# Fitting a nanobody to a KfrB domain

The site on this KfrB domain-containing protein from Comamonadaceae posed a mixed chemical problem. Small hydrophobic patches lay among arginines, aspartates and exposed backbone, so a binder had to cover greasy surface while giving the polar groups partners. All structures and binding outcomes described here were computed, and none was measured.

Target sequence: MSDATQRAELRKAELKKLQTFASNNDLAIEMADMKTGNYQGRMGVHTDSFITQHVGGRKLVVHDKAIVGRDMQPGMDVKIDYSARRGNQAEVTKLKPIQARGITR

Starting nanobody sequence: EVKLVESGGGLVQPGGSLRLSCAASGFAFQYFDMGWYRQTPGKQRDLVADILSNGNINYGDSVKGRFTISRDNTKNTVYLQMNSLKPEDTAVYYCARGYPGGTLKDAYWGQGTQVTVSS

The two are predicted to dock like this:
């Protein structure tokens, strides 16, 4: 038994839980594009390894906490830019209150 | 199945108060933006107030200082306390579940509750 194999199984189970959450709440869900992704929105449901982001259009994007920061919390409004990565970390920018909005026309 | 049920509307004199409630079910309430909108015949629905999943609150200009929105995530309920009511507040008031970054067409709506302010 390897720790890497056990970790992979746990992460797979986490992703299934997020997929189930999205389905139960009428949301689409996809993994972040870790090469070129640039996302903006409110952070949502999370697991031990992952946190989701509402990016409009009834869609969640899944981010790995090891890449975007383990201190990410639901409710934070952020921009996450994978194309500007230094090492393993995505560039994360907190949005100002006027940029954080509810339903728009 | 998303359900939103408004209550608390009615007839009230100018200067009076009403408290609207919206009971929500069928979704993970704490992760969604909730709001109150109002509509008069022949017009689009206007934002009265919303309360976002992160706690941020926005009010329409005409209701600031008179209306207060709140939510109780343990009861899956959003409230609108309406004070100092004016005849121009007369409208059907709708509860909405929004999506962060979404549009009105992405929202789920209740059936509405009538508020009439008249002497």
């Amino acid at each position: 038994m390897s720790d890497a194999t056990q970790r992979a199984e746990l992460r797979k189970a986490e992703l299934k839980k997020l997929q189930t959450f999205a389905s139960n709440n009428d949301l689409a869900i996809e993994m972040a594009d870790m090469k070129t992704g640039n996302y903006q929105g409110r952070m949502g449901v999370h697991t031990d390894s992952f946190i989701t982001q509402h990016v409009g259009g009834r869609k969640l994007v899944v981010h790995d906490k090891a890449i975007v920061g383990r201190d990410m919390q639901p409710g934070m409004d952020v921009k996450i830019d994978y194309s500007a990565r230094r090492g393993n970390q995505a560039e994360v920018t907190k949005l100002k209150p006027i940029q954080a909005r509810g339903i728009t026309r | 199945e998303v359900k939103l049920v408004e209550s608390g509307g009615g007839l009230v004199q100018p200067g009076g108060s009403l408290r609207l409630s919206c009971a929500a079910s069928g979704f993970a309430f704490q992760y969604f933006d909730m709001g109150w909108y109002r509509q008069t015949p022949g017009k689009q629905r206007d934002l009265v107030a919303d309360i976002l999943s992160n706690g941020n609150i926005n009010y329409g200009d005409s209701v600031k200082g008179r209306f207060t929105i709140s939510r109780d995530n343990t009861k899956n309920t959003v409230y609108l306390q309406m004070n100092s009511l004016k005849p121009e507040d007369t409208a059907v008031y709708y509860c909405a579940r929004g999506y962060p970054g979404g549009t009105l067409k992405d929202a789920y709506w209740g059936q509405g509750t009538q508020v009439t302010v008249s002497s």

Residues are numbered sequentially along each chain, not by an antibody scheme. Each trial changed the current lead, initially the starting nanobody, and changes were carried forward only if they improved on it.

## The hydrophobic patches and neighboring arginines

Trial 1 made Y31->F + L52->E + P100->W. Binder Y31 had rested on target F21, G44 and V45, L52 on target R42, and P100 on target R42 and H54. Binding dropped sharply, per the model. No reliable pose emerged, although tryptophan may have been too large for the proline's place.

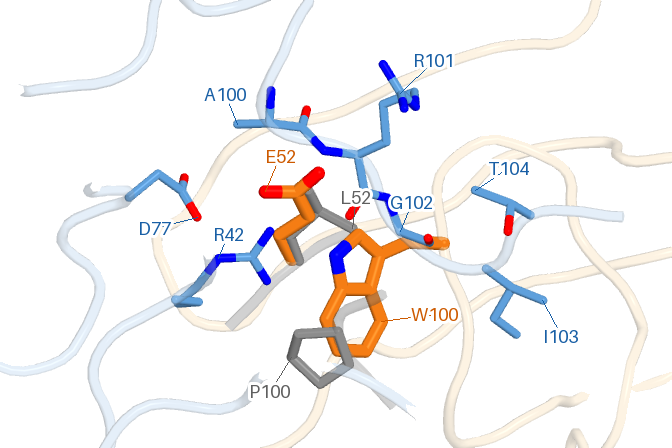
P100->W and L52->E, laid onto the earlier pose near target R42 and R101, with old side chains gray, new ones orange and target residues blue. In every panel, a dashed line is a polar contact in that particular model; a bond that most other predictions lack is treated as absent in the text.

Trial 2 paired Y31->L with Y99->G, replacing the rings that lay against target F21 and against target L27 and R58, respectively. Predicted affinity declined steeply. The variant could not be placed with confidence, but removing both rings plausibly cost much buried surface.

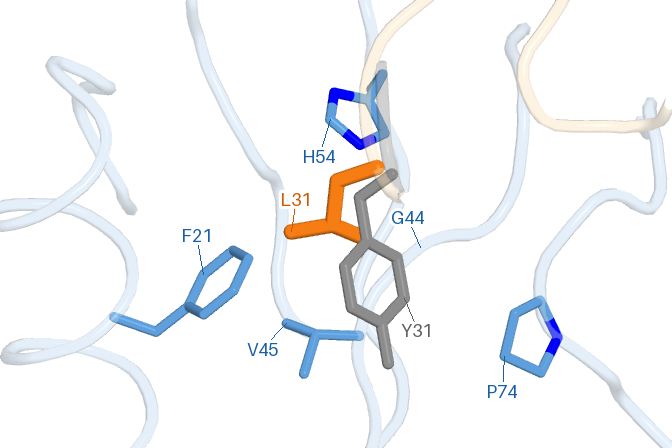
Y31->L, overlaid on the earlier pose beside target F21, G44 and V45.

Trial 3 introduced A28->L + S53->R. Binder A28 had touched target F21 and hydrogen-bonded through its backbone to target N25, while S53 bonded to target R42. The outcome was a large loss of predicted binding. The geometry was uncertain, though an arginine facing target R42 would be expected to repel it.

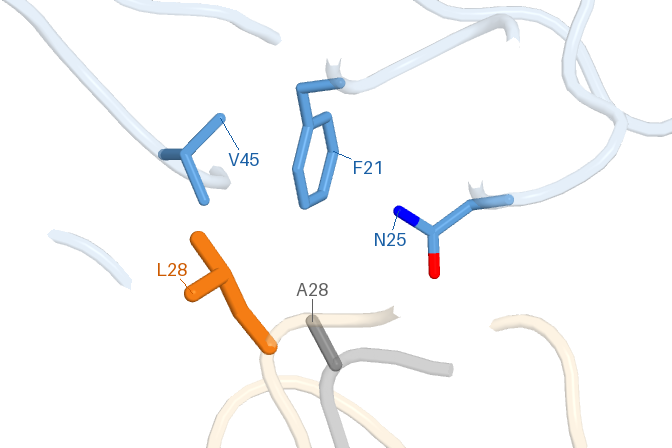
A28->L with target F21, N25 and V45.

Trial 4, S53->W + Y108->E, altered that same serine and a tyrosine that bonded to target D26 and leaned on target R58. The modelled complex showed severely impaired binding and no dependable pose. Crowding near target R42 and repulsion from target D26 were both possible causes.

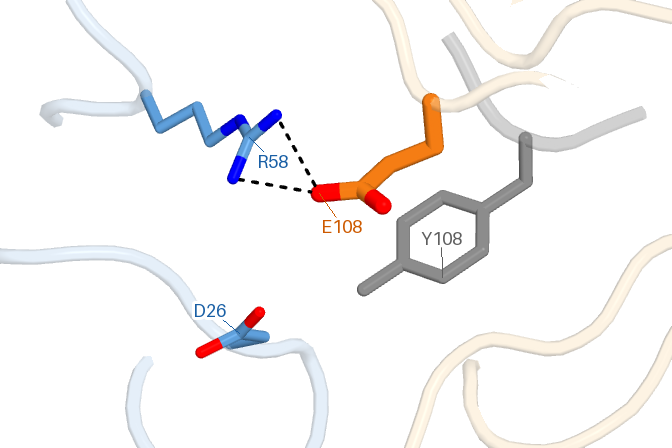
Y108->E with target D26 and R58.

Trial 5 made L52->F + L104->G. Binder L52 had met target R42, while L104 lay against target I103 and paired backbones with target T104. The computed effect was a decrease in binding. New contacts were unresolved, but glycine may have given up packing and loosened CDR3.

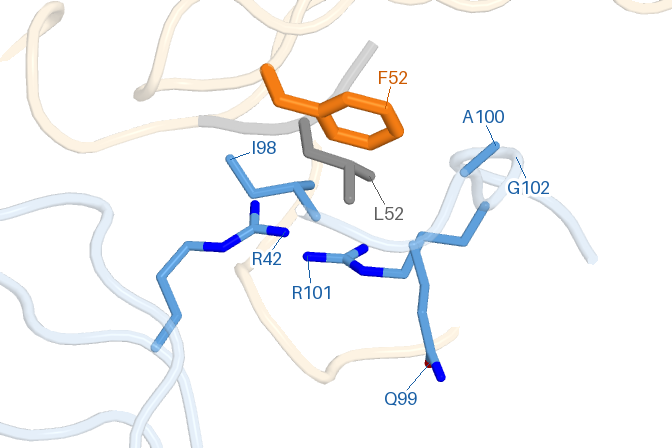
L52->F with target R42 and the stretch from I98 to G102.

Trial 6 examined F32->I + G101->L + Y108->F. Binder F32 had covered target N25 and L27, G101 had grazed target G56, R101 and G102, and Y108 had bonded to target D26. Predicted binding was greatly diminished. Phenylalanine lacks the hydroxyl for that bond, but without a trustworthy pose the loss could not be assigned.

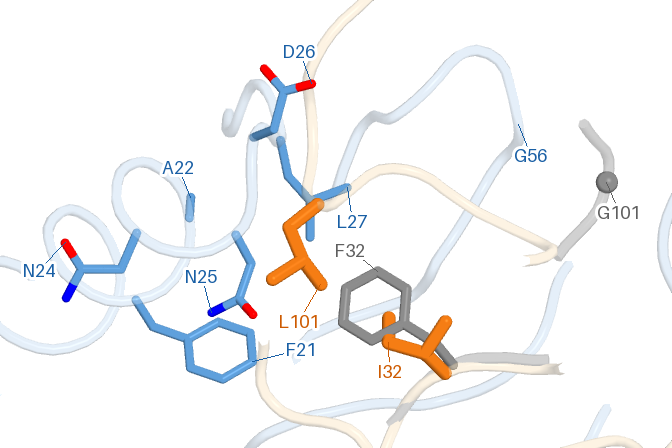
G101->L and F32->I, overlaid on the earlier pose near target N25, L27 and G56.

Trial 7 tried Y31->L + Y99->F, revisiting the tyrosines on target F21 and on target L27 and R58. Binding dropped, per the model, and the pose was again unsettled. The loss was milder than in trial 2, which differed only in having glycine at binder position 99, suggesting that a ring there helped.

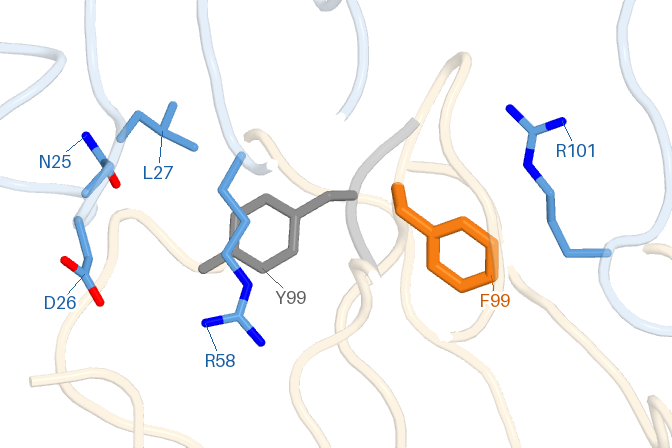
Y99->F with target N25, D26, L27 and R58.

Trial 8, Y31->F + K105->S, changed the tyrosine on target F21 and a lysine that only brushed target R58. Predicted affinity declined sharply. No reliable structure explained why such modest changes cost so much.

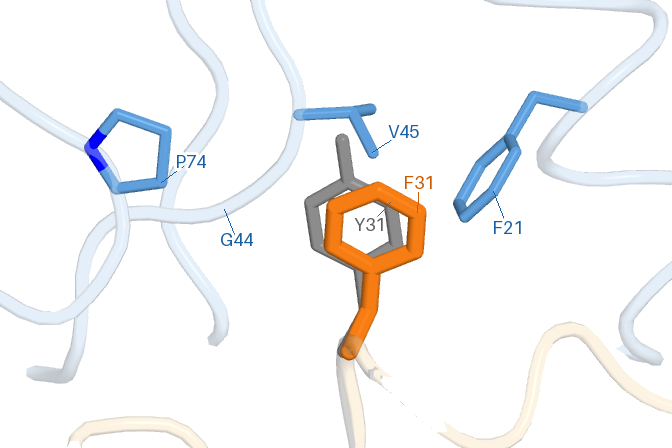
Y31->F with target F21, G44, V45 and P74.

## CDR3 and the target's C-terminal tail

Trial 9 combined A28->V + G102->E + T103->I. Binder A28 had contacted target F21 and N25, the G102 backbone had bonded to target T104, and T103 had skimmed target I103, T104 and R105. The outcome was a loss of predicted binding. With the binder's placement in doubt, the cause remained open.

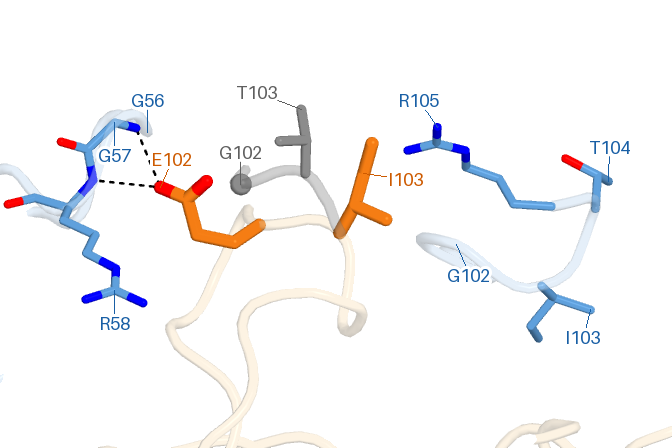
G102->E and T103->I with target G56 to R58 and G102 to R105.

Trial 10, L52->S + P100->L, replaced two residues lying against target R42, the proline also meeting target H54. The modelled complex showed impaired binding and no secure pose. Losing proline's rigidity may have disturbed CDR3, though the serine could also have contributed.

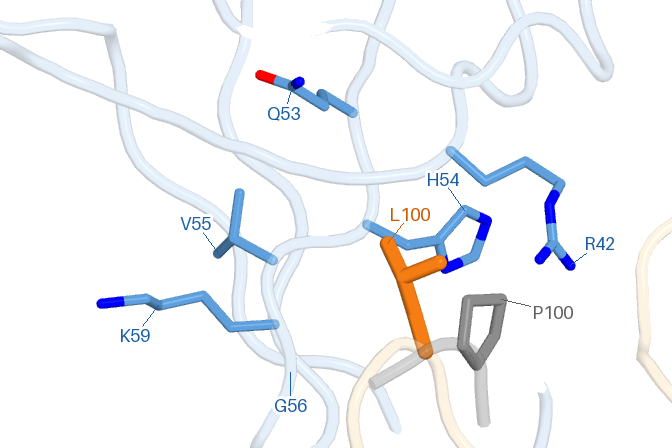
P100->L, overlaid on the earlier pose near target R42 and H54.

Trial 11 made F27->L + G102->E + T103->F. Binder F27 had only grazed target N25, G102 had bonded to target T104, and T103 had lightly touched the tail. The computed effect was a large increase in binding, and this variant became the current lead.

The pose shifted. Binder E102 lay against target G56 and bonded to the backbone of target G57, and F103 rested on target I103, while binder L27 stayed peripheral. Elsewhere, binder F32 reached target F21, R97 bonded to target N25, and D106 formed a salt bridge with target R58. Binder A28 and L52 lost their hold. A carboxylate suits exposed backbone amides, but G102->E had also appeared in trial 9, so the gain probably depended on the combination.

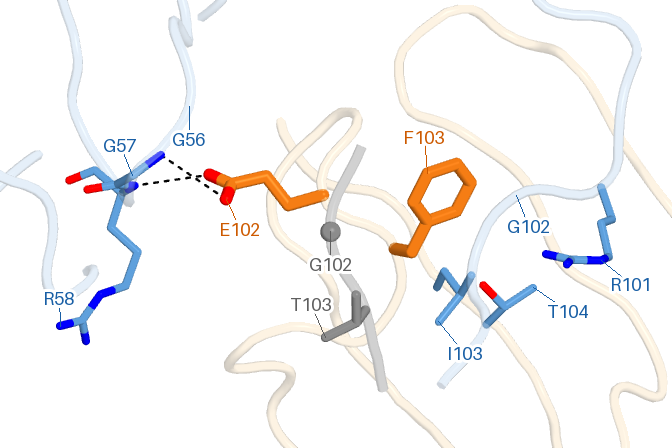
T103->F and G102->E near target G56, G57 and I103, with the old binder laid onto the new pose.

Trial 12 examined N56->A + E102->W + F103->N. Binder N56 and E102 had bonded to the backbones of target I98 and G57, respectively, and F103 had covered target I103. Predicted binding was greatly diminished. Binder A56 and W102 made only glancing contacts, N103 made no steady one, and the salt bridge to target R58 disappeared. These losses probably outweighed new contacts with target N25 and H54.

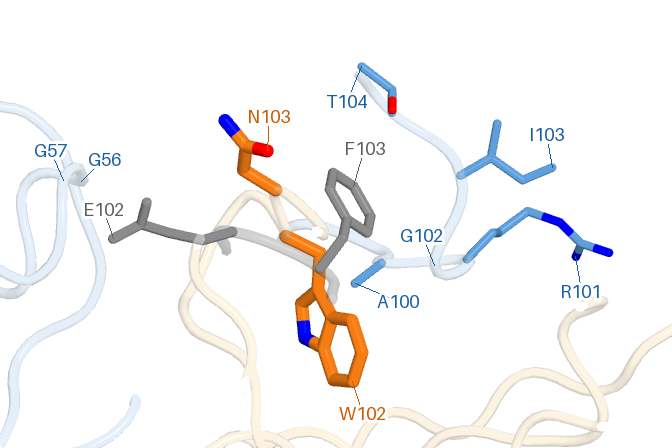
E102->W and F103->N with target G56, G57, A100 and I103.

## The CDR1 and CDR2 flank

Trial 13 tried A28->W + Y31->I + L104->Y. Binder A28 now barely reached target F21, Y31 covered target F21, G44, V45 and P74, and L104 met target I103. Binding fell steeply, per the model. No pose was convincing, but branched isoleucine may have covered that patch less well than a flat ring, or the two larger residues may have clashed.

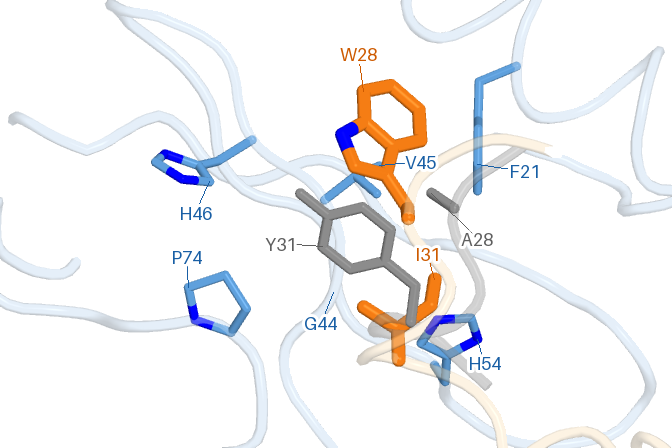
Y31->I and A28->W with target F21, V45 and P74.

Trial 14 made S53->H + N58->V. Binder S53 had bonded to target R42, and N58 had leaned on target R101. Predicted affinity declined heavily, leaving the new contacts uncertain. Every larger residue tried at binder position 53 had accompanied a large loss, hinting at limited room, although none was tested alone.

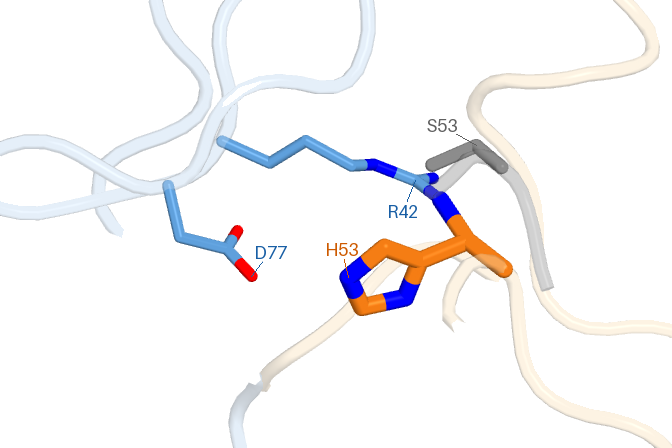
S53->H with target R42 and D77.

## The middle of CDR3

Trial 15 introduced G98->L + F103->S. Binder G98 had no stable contact with the target, whereas F103 lay on target I103. The outcome was a gain in predicted binding, and both changes entered the current lead.

Binder L98 now lay against target R101, and S103 touched the tail only lightly. Binder L104 moved from target I103 to that same arginine, which also gained a salt bridge from binder D33 and a hydrogen bond from the E102 backbone. Arginine has a greasy stem and a charged tip, and satisfying both probably more than repaid the lost packing. Either change, or both, could have enabled this arrangement.

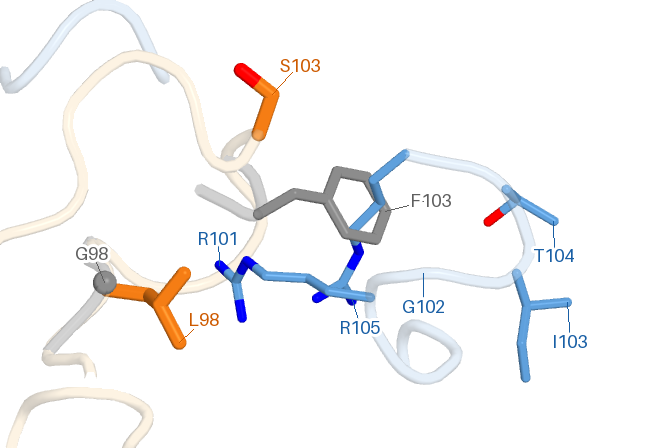
F103->S and G98->L with target R101, I103 and R105.

Trial 16, Y31->F + P100->G, altered the ring on the target F21 patch and the proline on target R42 and H54. The modelled complex showed severely impaired binding. Binder F31 kept its packing and added a backbone bond to target H54, but G100 had no steady contact. The bonds from binder S53 to target R42 and from Y99 to target N25 also vanished. This pointed toward the missing proline, although every variant carrying Y31->F had fared badly.

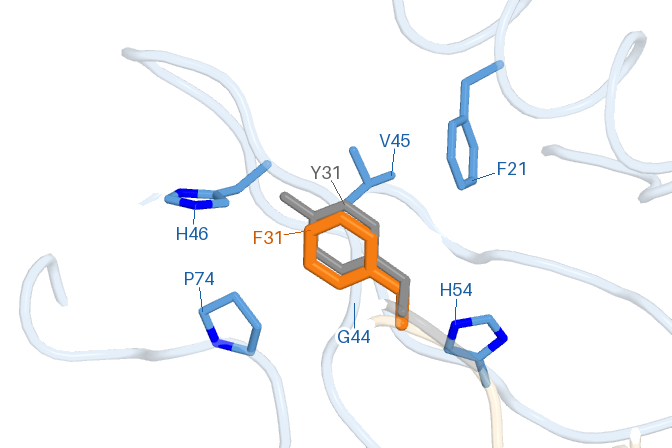
Y31->F with target F21, V45, H54 and P74.

Trial 17 made E102->G + S103->T, restoring two starting residues. Binder E102 had touched target G56 and bonded to the backbones of target G57 and R58, while S103 had brushed target R101 and R105. The computed effect was a large decrease in binding. The pose shifted, and although binder G102 paired backbones with target R101, that arginine lost binder D33 and L98. The glutamate had probably anchored the loop in a shape that supported those contacts.

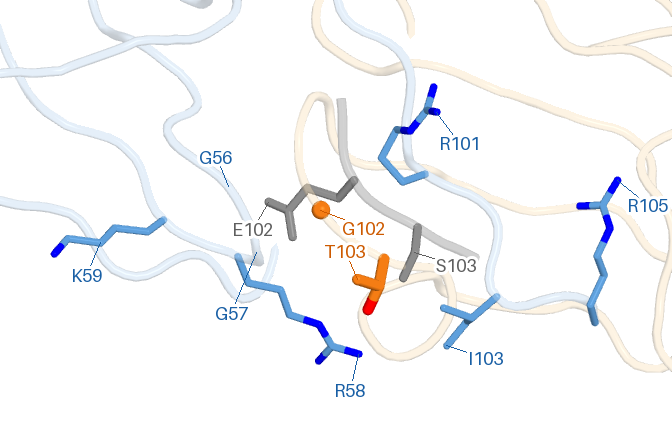
E102->G and S103->T with target G56, G57, R58 and R101.

## The whole interface

The best design came from trial 15 and carried F27->L + G98->L + G102->E + T103->S relative to the start. Its predicted binding was far better than the starting nanobody's, and its interface was modelled with moderate confidence.

Final nanobody sequence: EVKLVESGGGLVQPGGSLRLSCAASGLAFQYFDMGWYRQTPGKQRDLVADILSNGNINYGDSVKGRFTISRDNTKNTVYLQMNSLKPEDTAVYYCARLYPGESLKDAYWGQGTQVTVSS

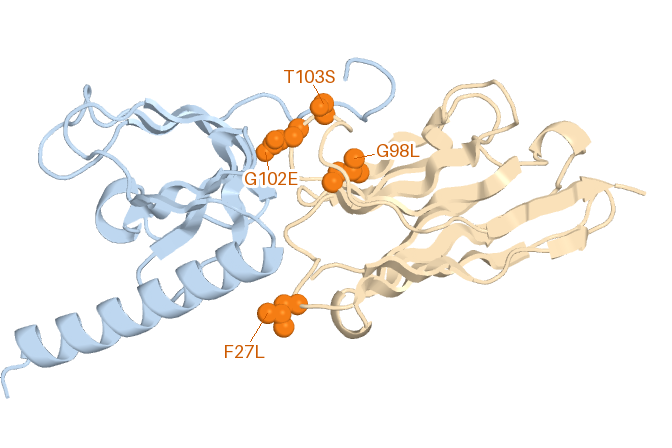
The final complex, with the target pale blue, the binder pale orange and side chains that differ from the start as orange spheres.

Because changes always came in groups, the preferences at single positions are inferences. The predictions favored aromatic rings over the hydrophobic patches, with binder Y31, F32 and Y99 covering target F21, V45 and L27. They also favored giving each key arginine both an acid and a nonpolar neighbor: binder D33 and P100 for target R42, D106 and Y99 for target R58, and D33, L98 and L104 for target R101.

Around these, the models favored a glutamate at binder position 102 facing the backbone of target G57 and R58, and a small hydroxyl side chain at 53 beside target R42. Binder N54, R97 and Y108 supplied hydrogen bonds to target D77, N25 and D26, respectively, while binder position 103 needed no large side chain in the final pose. The predictions disfavored combinations that replaced binder Y31, Y99, P100 or Y108, enlarged S53, or removed E102 once it was in place.